# Reshaping a minibinder for a cyclophilin-like fold protein

The target is a cyclophilin-like fold protein from Actinomycetes, or possibly one domain of it.

Target sequence: MRKRFLRAVTAAVLMSLAACTTSRDAPTIAQTTAPPTPARTAVPAATATPTMTRTPMADTRLRFSTGDAGMVVRLNDSPTSRDLVSRLPLTLTFEDFAGREKISYLPERLTRDGSPGSAPGNGSLIYYVPWGNIGFFYDADGGYDDNLVTLGTVESGLEHIDRFEGRVTVAVIH

Starting binder sequence: MSREERRERIEELRGRLTVEIEREGGIYTLTFTLPDEDDPDFTATVTIPEEDFEFNARREILQFLDKYLKYKEARQ

All structures and binding effects described here are computed predictions, not measurements.

## 1. What do E24M and R59V do?

The starting binder is our template, the best design so far. Its E24 makes no steady target contact, while R59, on helix 2, forms a salt bridge with the target's E101 and rests against Y128, W131 and L148.

The modelled interaction gets much weaker. The binder shifts, and V59 keeps the aromatic contacts but loses E101 and L148. Valine probably lacks the reach and charge this site favors.

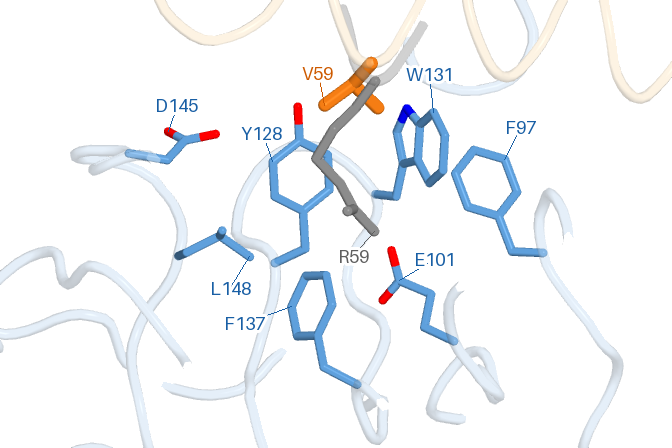
R59V near the target's E101, Y128 and W131, with the old side chain gray, the new one orange and target residues blue. Only one of the repeated predictions is pictured each time, with dashes for its possible hydrogen bonds; the discussion ignores those that don't recur across predictions.

## 2. How do R3E, R23M, I61M and D66S fare?

The template's R3 pairs with the target's D162 and touches Y138. Binder D66 lies against the target's F97 and A98, hydrogen-bonding to the A98 backbone. Binder R23 and I61 make little or no contact.

This candidate is predicted to be highly damaging, and no reliable pose emerges. Placing glutamate near the acidic D162 is one plausible cause.

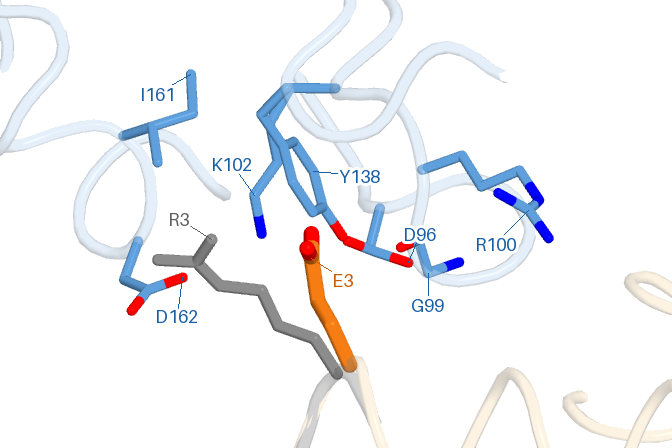
R3E laid onto the template's pose, near the target's Y138 and D162.

## 3. What about R3K, R7I, F32Y and R58W?

Like R3, binder R7 sits on helix 1. It forms a salt bridge with the target's D139, hydrogen-bonds to the G99 backbone and lies against the like-charged R100. Binder R58 grazes the target, and F32 has no steady contact.

The set is predicted to weaken binding greatly. In a different pose, K3 still pairs with D162, but I7 loses both polar links. That loss may matter most, though the replacements cannot be separated.

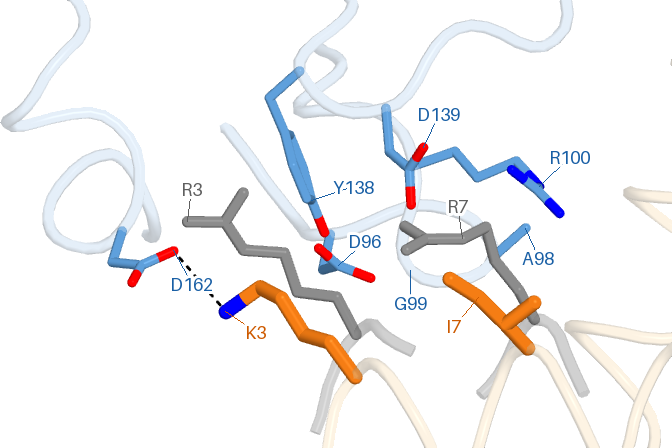
R7I and R3K, with the old binder laid onto the new pose, near the target's G99, D139 and D162.

## 4. Where do R6Y, T33W, D52Y and F55K lead?

The template's R6 pairs with the target's D96, and F55 rests on the target's Y144, D145 and D146. Binder D52 brushes the target's N147, while T33 has no steady partner.

The result is computed to be strongly unfavorable. With no trustworthy pose, contacts cannot explain it, although tyrosine cannot reproduce R6's salt bridge.

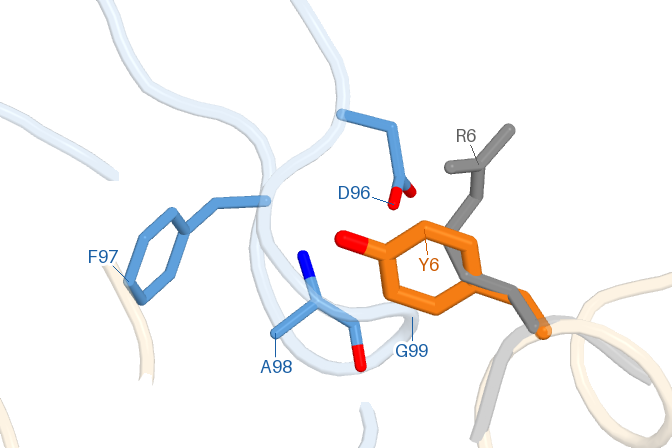
R6Y laid onto the template's pose, near the target's D96, A98 and G99.

## 5. What happens with R7K, P40G, N56Q and Q63M?

Binder R7 pairs with the target's D139, and P40 is in a loop without steady contacts. On helix 2, N56 hydrogen-bonds to the target's Y128 and N147, while Q63 bonds to Y105 and touches F97 and W131.

The modelled interaction gets stronger, and this candidate becomes the template. In a shifted pose, K7 keeps the D139 bridge, Q56 meets the target's P130, and M63 lies against F97 and W131. Methionine's flexible, nonpolar chain may suit those rings well enough to offset the lost hydrogen bonds and R6's lost salt bridge, but no replacement is isolated.

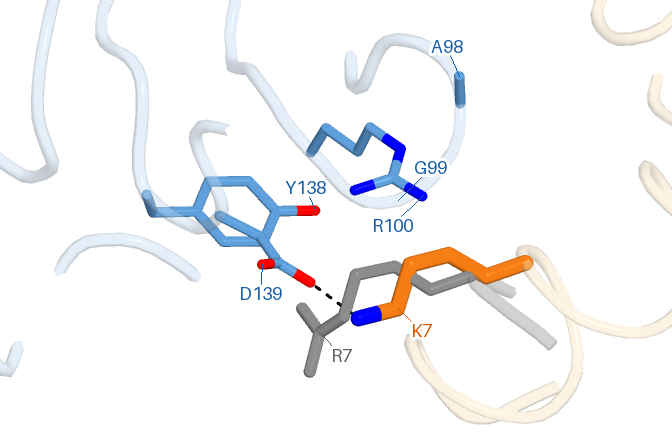
R7K beside the target's G99, R100 and D139.

## 6. How does the binder take L17M, V19I, I21F and R59H?

Binder L17 has no steady contact, while V19 and I21 meet the target's V9 and L14, respectively. R59 still pairs with the target's E101.

This is expected to be a far weaker binder. The pose shifts, both strand contacts disappear, and H59 touches the target's Y128 and W131 without bridging to E101. Shorter and mostly neutral, histidine seems to share valine's shortcoming.

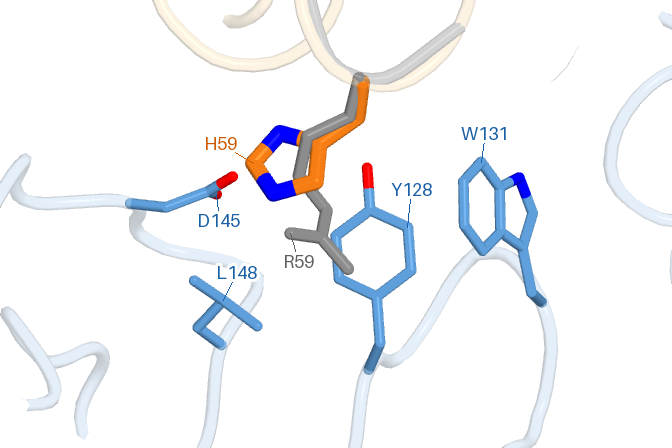
R59H, with the old binder laid onto the new pose, near the target's Y128 and W131.

## 7. What follows from F55G and F64V?

Both phenylalanines are on binder helix 2. F55 leans on the target's Y144 and D145, whereas F64 has no steady contact.

The pair is predicted to be advantageous and joins the template. G55 only skims the target's Y128 and D145, and the binder shifts, bringing R3 snugly against the target's D162. Removing bulk may let the helices settle, although either replacement could be responsible.

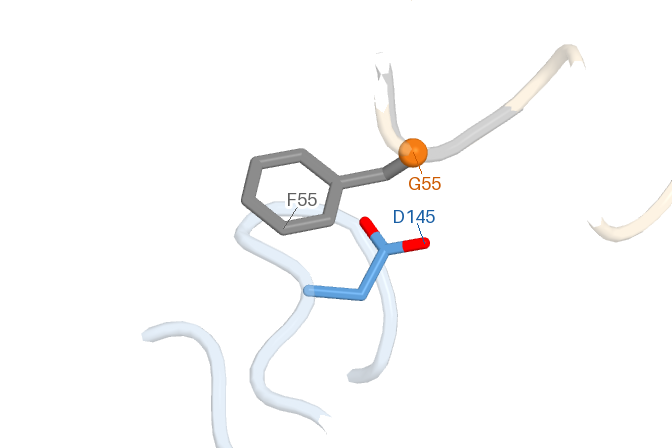
F55G, with the old binder laid onto the new pose, near the target's D145.

## 8. Do E37P and T47E make a difference?

Neither binder residue, E37 in a loop or T47 on strand 3, steadily touches the target.

The replacements are predicted to be tolerated, with no clear change, and the template stays. The pose shifts, but neither new residue finds a partner, which probably explains the indifference.

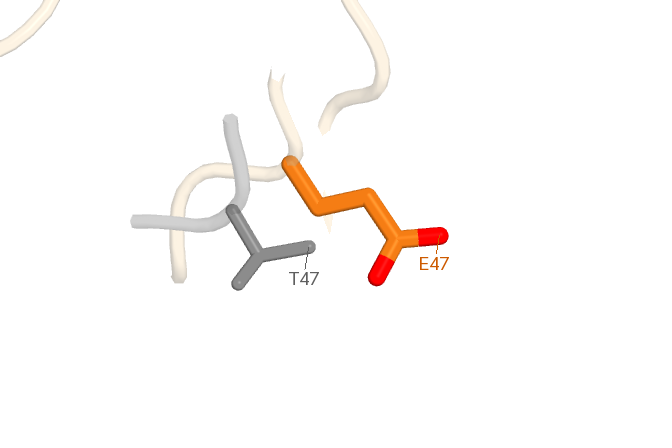
T47E, with no target residue close enough to draw.

## 9. What comes of K7R, E37P, Q56E and M63E?

The template's K7 pairs with the target's D139, Q56 touches P130, and M63 rests on F97 and W131. Binder E37 makes no steady contact.

Together they are predicted to weaken binding sharply. The binder docks differently, with R7 retaining D139, E56 bonding to the target's N147 and E63 pairing with the target's R24. Since P37 was tolerated and R7 was original, suspicion falls on the glutamates, especially the charge placed against aromatic rings at 63.

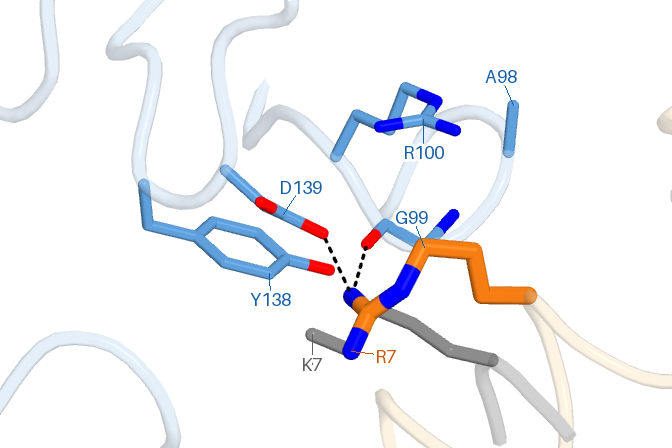
K7R beside the target's G99, R100 and D139.

## 10. And T47E with R75K?

Binder T47 and R75, the latter near the end of helix 2, both lack steady target contacts.

Predicted binding is essentially unchanged, so neither replacement is kept. Despite a shift in pose, both positions remain disengaged and seem to have little influence.

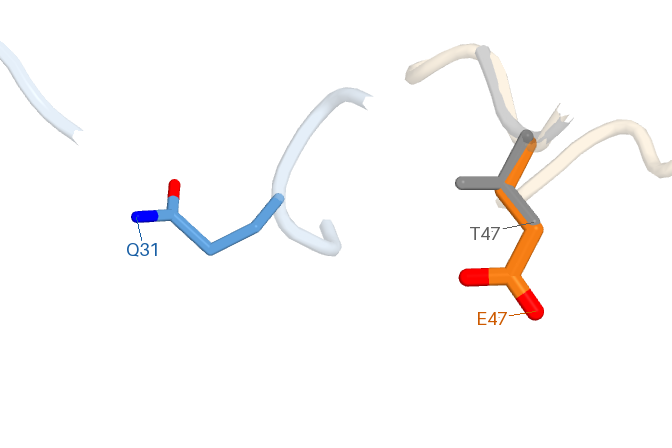
T47E, with the old binder laid onto the new pose, near the target's Q31.

## 11. What is the effect of E22Q, R59M, E60K and K70Y?

Binder E22 has no steady partner. R59 pairs with the target's E101 and E60 hydrogen-bonds to W131, while K70 pairs with E95 and bonds to the D96 backbone.

This combination is computed to be very unfavorable, and its pose is unresolved. The new side chains cannot form those salt bridges, and lysine cannot accept a hydrogen bond as glutamate does, so several losses probably add up.

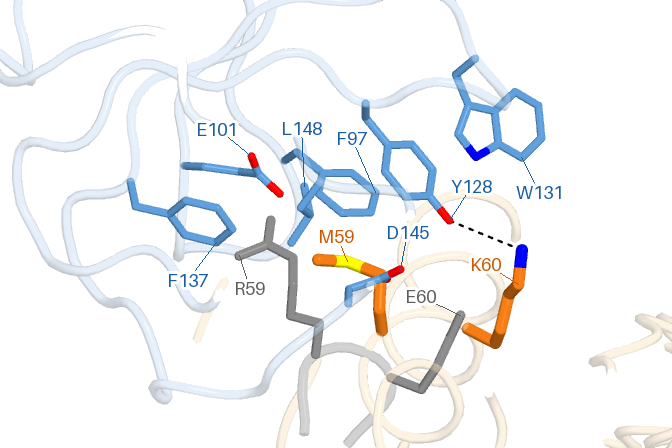
R59M and E60K near the target's E101, Y128 and W131.

## 12. How do G40Y, F42Y, T43S and D66R play out?

Binder G40, F42 and T43 lie along the target's A26 to I29 stretch, with T43 bonding to the I29 backbone. Binder D66 bonds to the target's A98 backbone, near the like-charged D96.

The modelled interaction weakens greatly. As the binder shifts, the contacts along that stretch vanish. R66 pairs with the target's E95 and bonds to the D96 backbone, but gives up A98, while binder K70 loses its own D96 bond. Arginine may simply compete with K70.

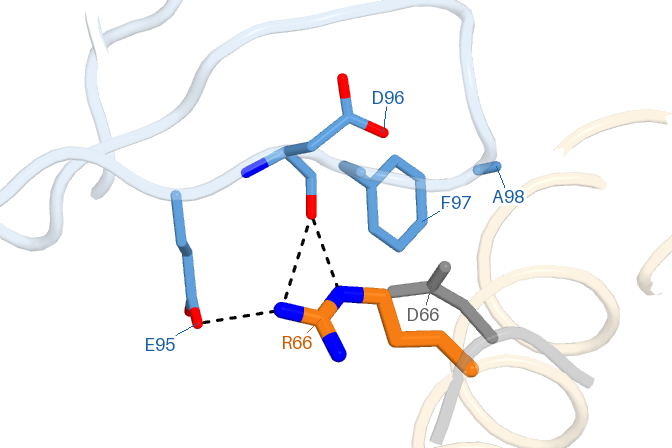
D66R beside the target's E95, D96, F97 and A98.

## 13. What do G40D and E60Q change?

The template's G40 grazes the target's A26, and E60 both touches and hydrogen-bonds to W131.

A much weaker binder is expected. In a different pose, D40 has no steady contact and Q60 hardly reaches W131. A neutral amide may accept tryptophan's hydrogen bond less well than a carboxylate, though losing the flexible glycine could also contribute.

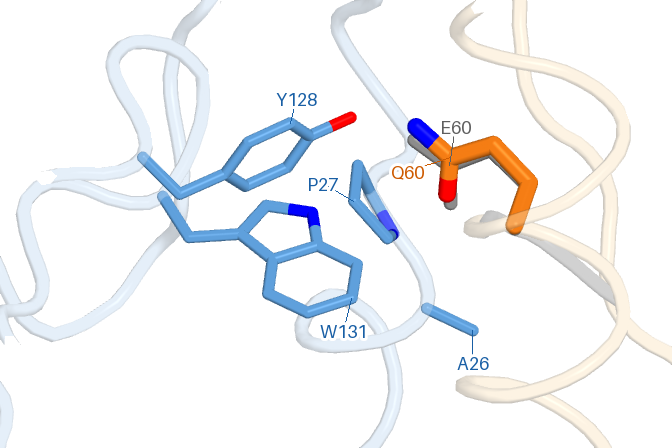
E60Q, with the old binder laid onto the new pose, near the target's Y128 and W131.

## 14. How about A44G, R59Q, E60N and K67R?

Binder A44 and K67 lightly touch the target around Q31. R59 and E60 hold the target's E101 and W131, respectively.

The candidate is predicted to be damaging, though less severely than the previous one. The pose shifts, Q59 loses the salt bridge and N60 loses the hydrogen bond. A new bridge from binder E11 to the target's R100 may soften those losses.

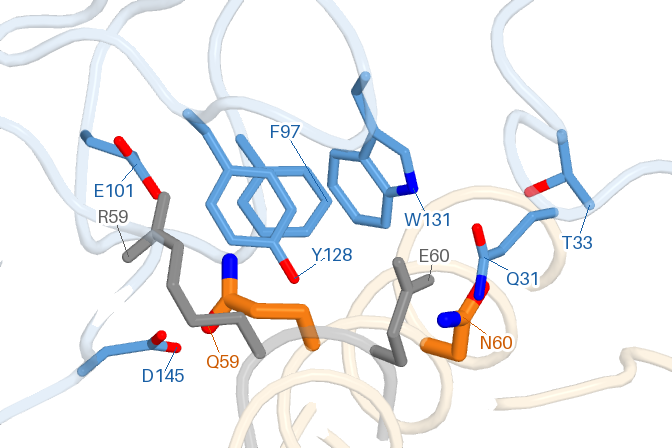
R59Q and E60N near the target's E101, Y128 and W131.

## 15. What do I10V, E11D, D52N and R58K bring?

On binder helix 1, I10 touches the target's A98 and E11 has no steady partner. On helix 2, D52 hydrogen-bonds to the target's N147 and R58 skims Y144.

These replacements are predicted to strengthen binding, and all enter the template. The pose is different, yet V10 and N52 preserve their predecessors' contacts. D11 now pairs with the target's R100, and K58 with D141. These complementary charges plausibly explain the gain, though neither is tested alone.

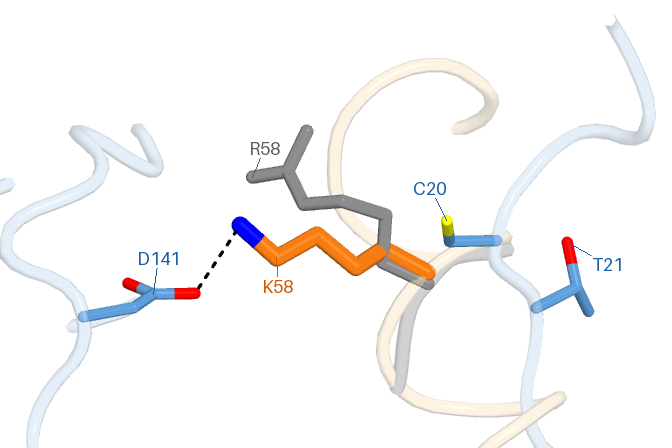
R58K, with the old binder laid onto the new pose, near the target's D141.

## 16. Where do E22D, V46I, G55L and E60L leave the binder?

Binder E22 makes no steady contact. V46 brushes the target's T22 and S23, G55 skims Y128 and D145, and E60 bonds to W131.

The modelled interaction becomes far weaker. In another pose, L60 and L55 make only glancing contact. Leucine's side chain cannot hydrogen-bond to W131, and renewed bulk at 55 may also interfere.

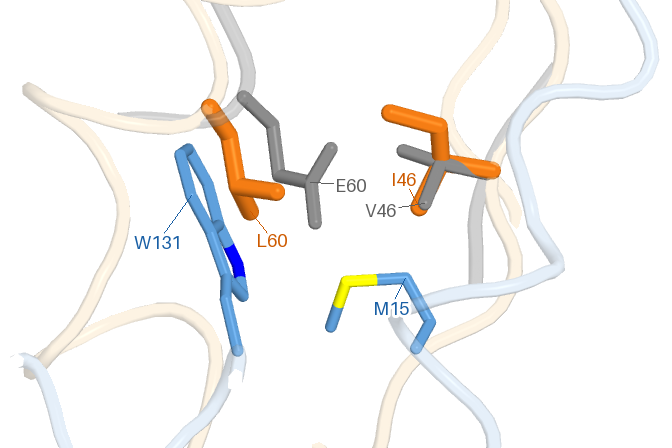
E60L and V46I, with the old binder laid onto the new pose, near the target's M15 and W131.

## What does this target want?

Candidate 15 is the best overall, combining the replacements from candidates 5, 7 and 15. It is expected to be a much stronger binder than the starting design, and its interface is predicted confidently.

Final binder sequence: MSREERKERVDELRGRLTVEIEREGGIYTLTFTLPDEDDGDFTATVTIPEENFEGQAKREILMVLDKYLKYKEARQ

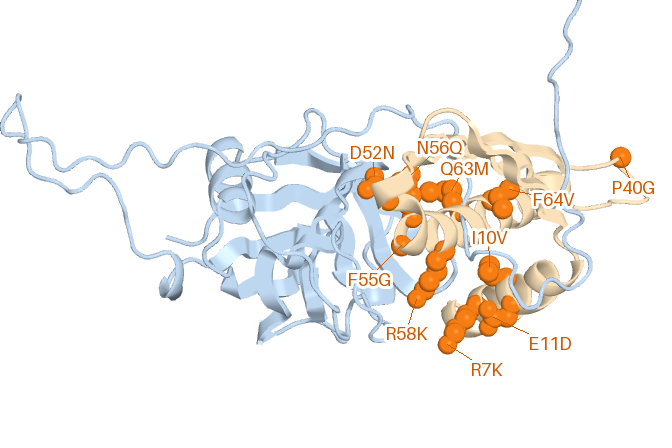
The final complex, with the target pale blue, the binder pale orange and side chains that differ from the start as orange spheres.

Because replacements always came in groups, preferences at single positions are inferences. On binder helix 1, the predictions favor positive side chains at 3, 6 and 7, facing the target's D162, D96 and D139, and an acid at 11 facing R100.

On helix 2, they favor R59 for the target's E101 and neighboring rings, E60 for W131, D66 for the A98 backbone, and lysines at 58 and 70 for D141 and E95. Nonpolar binder residues L62 and M63 cover the target's F97, with M63 also reaching W131. The binder's neutral N52 and Q56 meet the target's N147 and P130, beside a glycine at 55.

The predictions argue against removing the charge at binder positions 7, 59 or 60, reversing it at 3 or 66, adding an acid at 63, or restoring bulk at 55.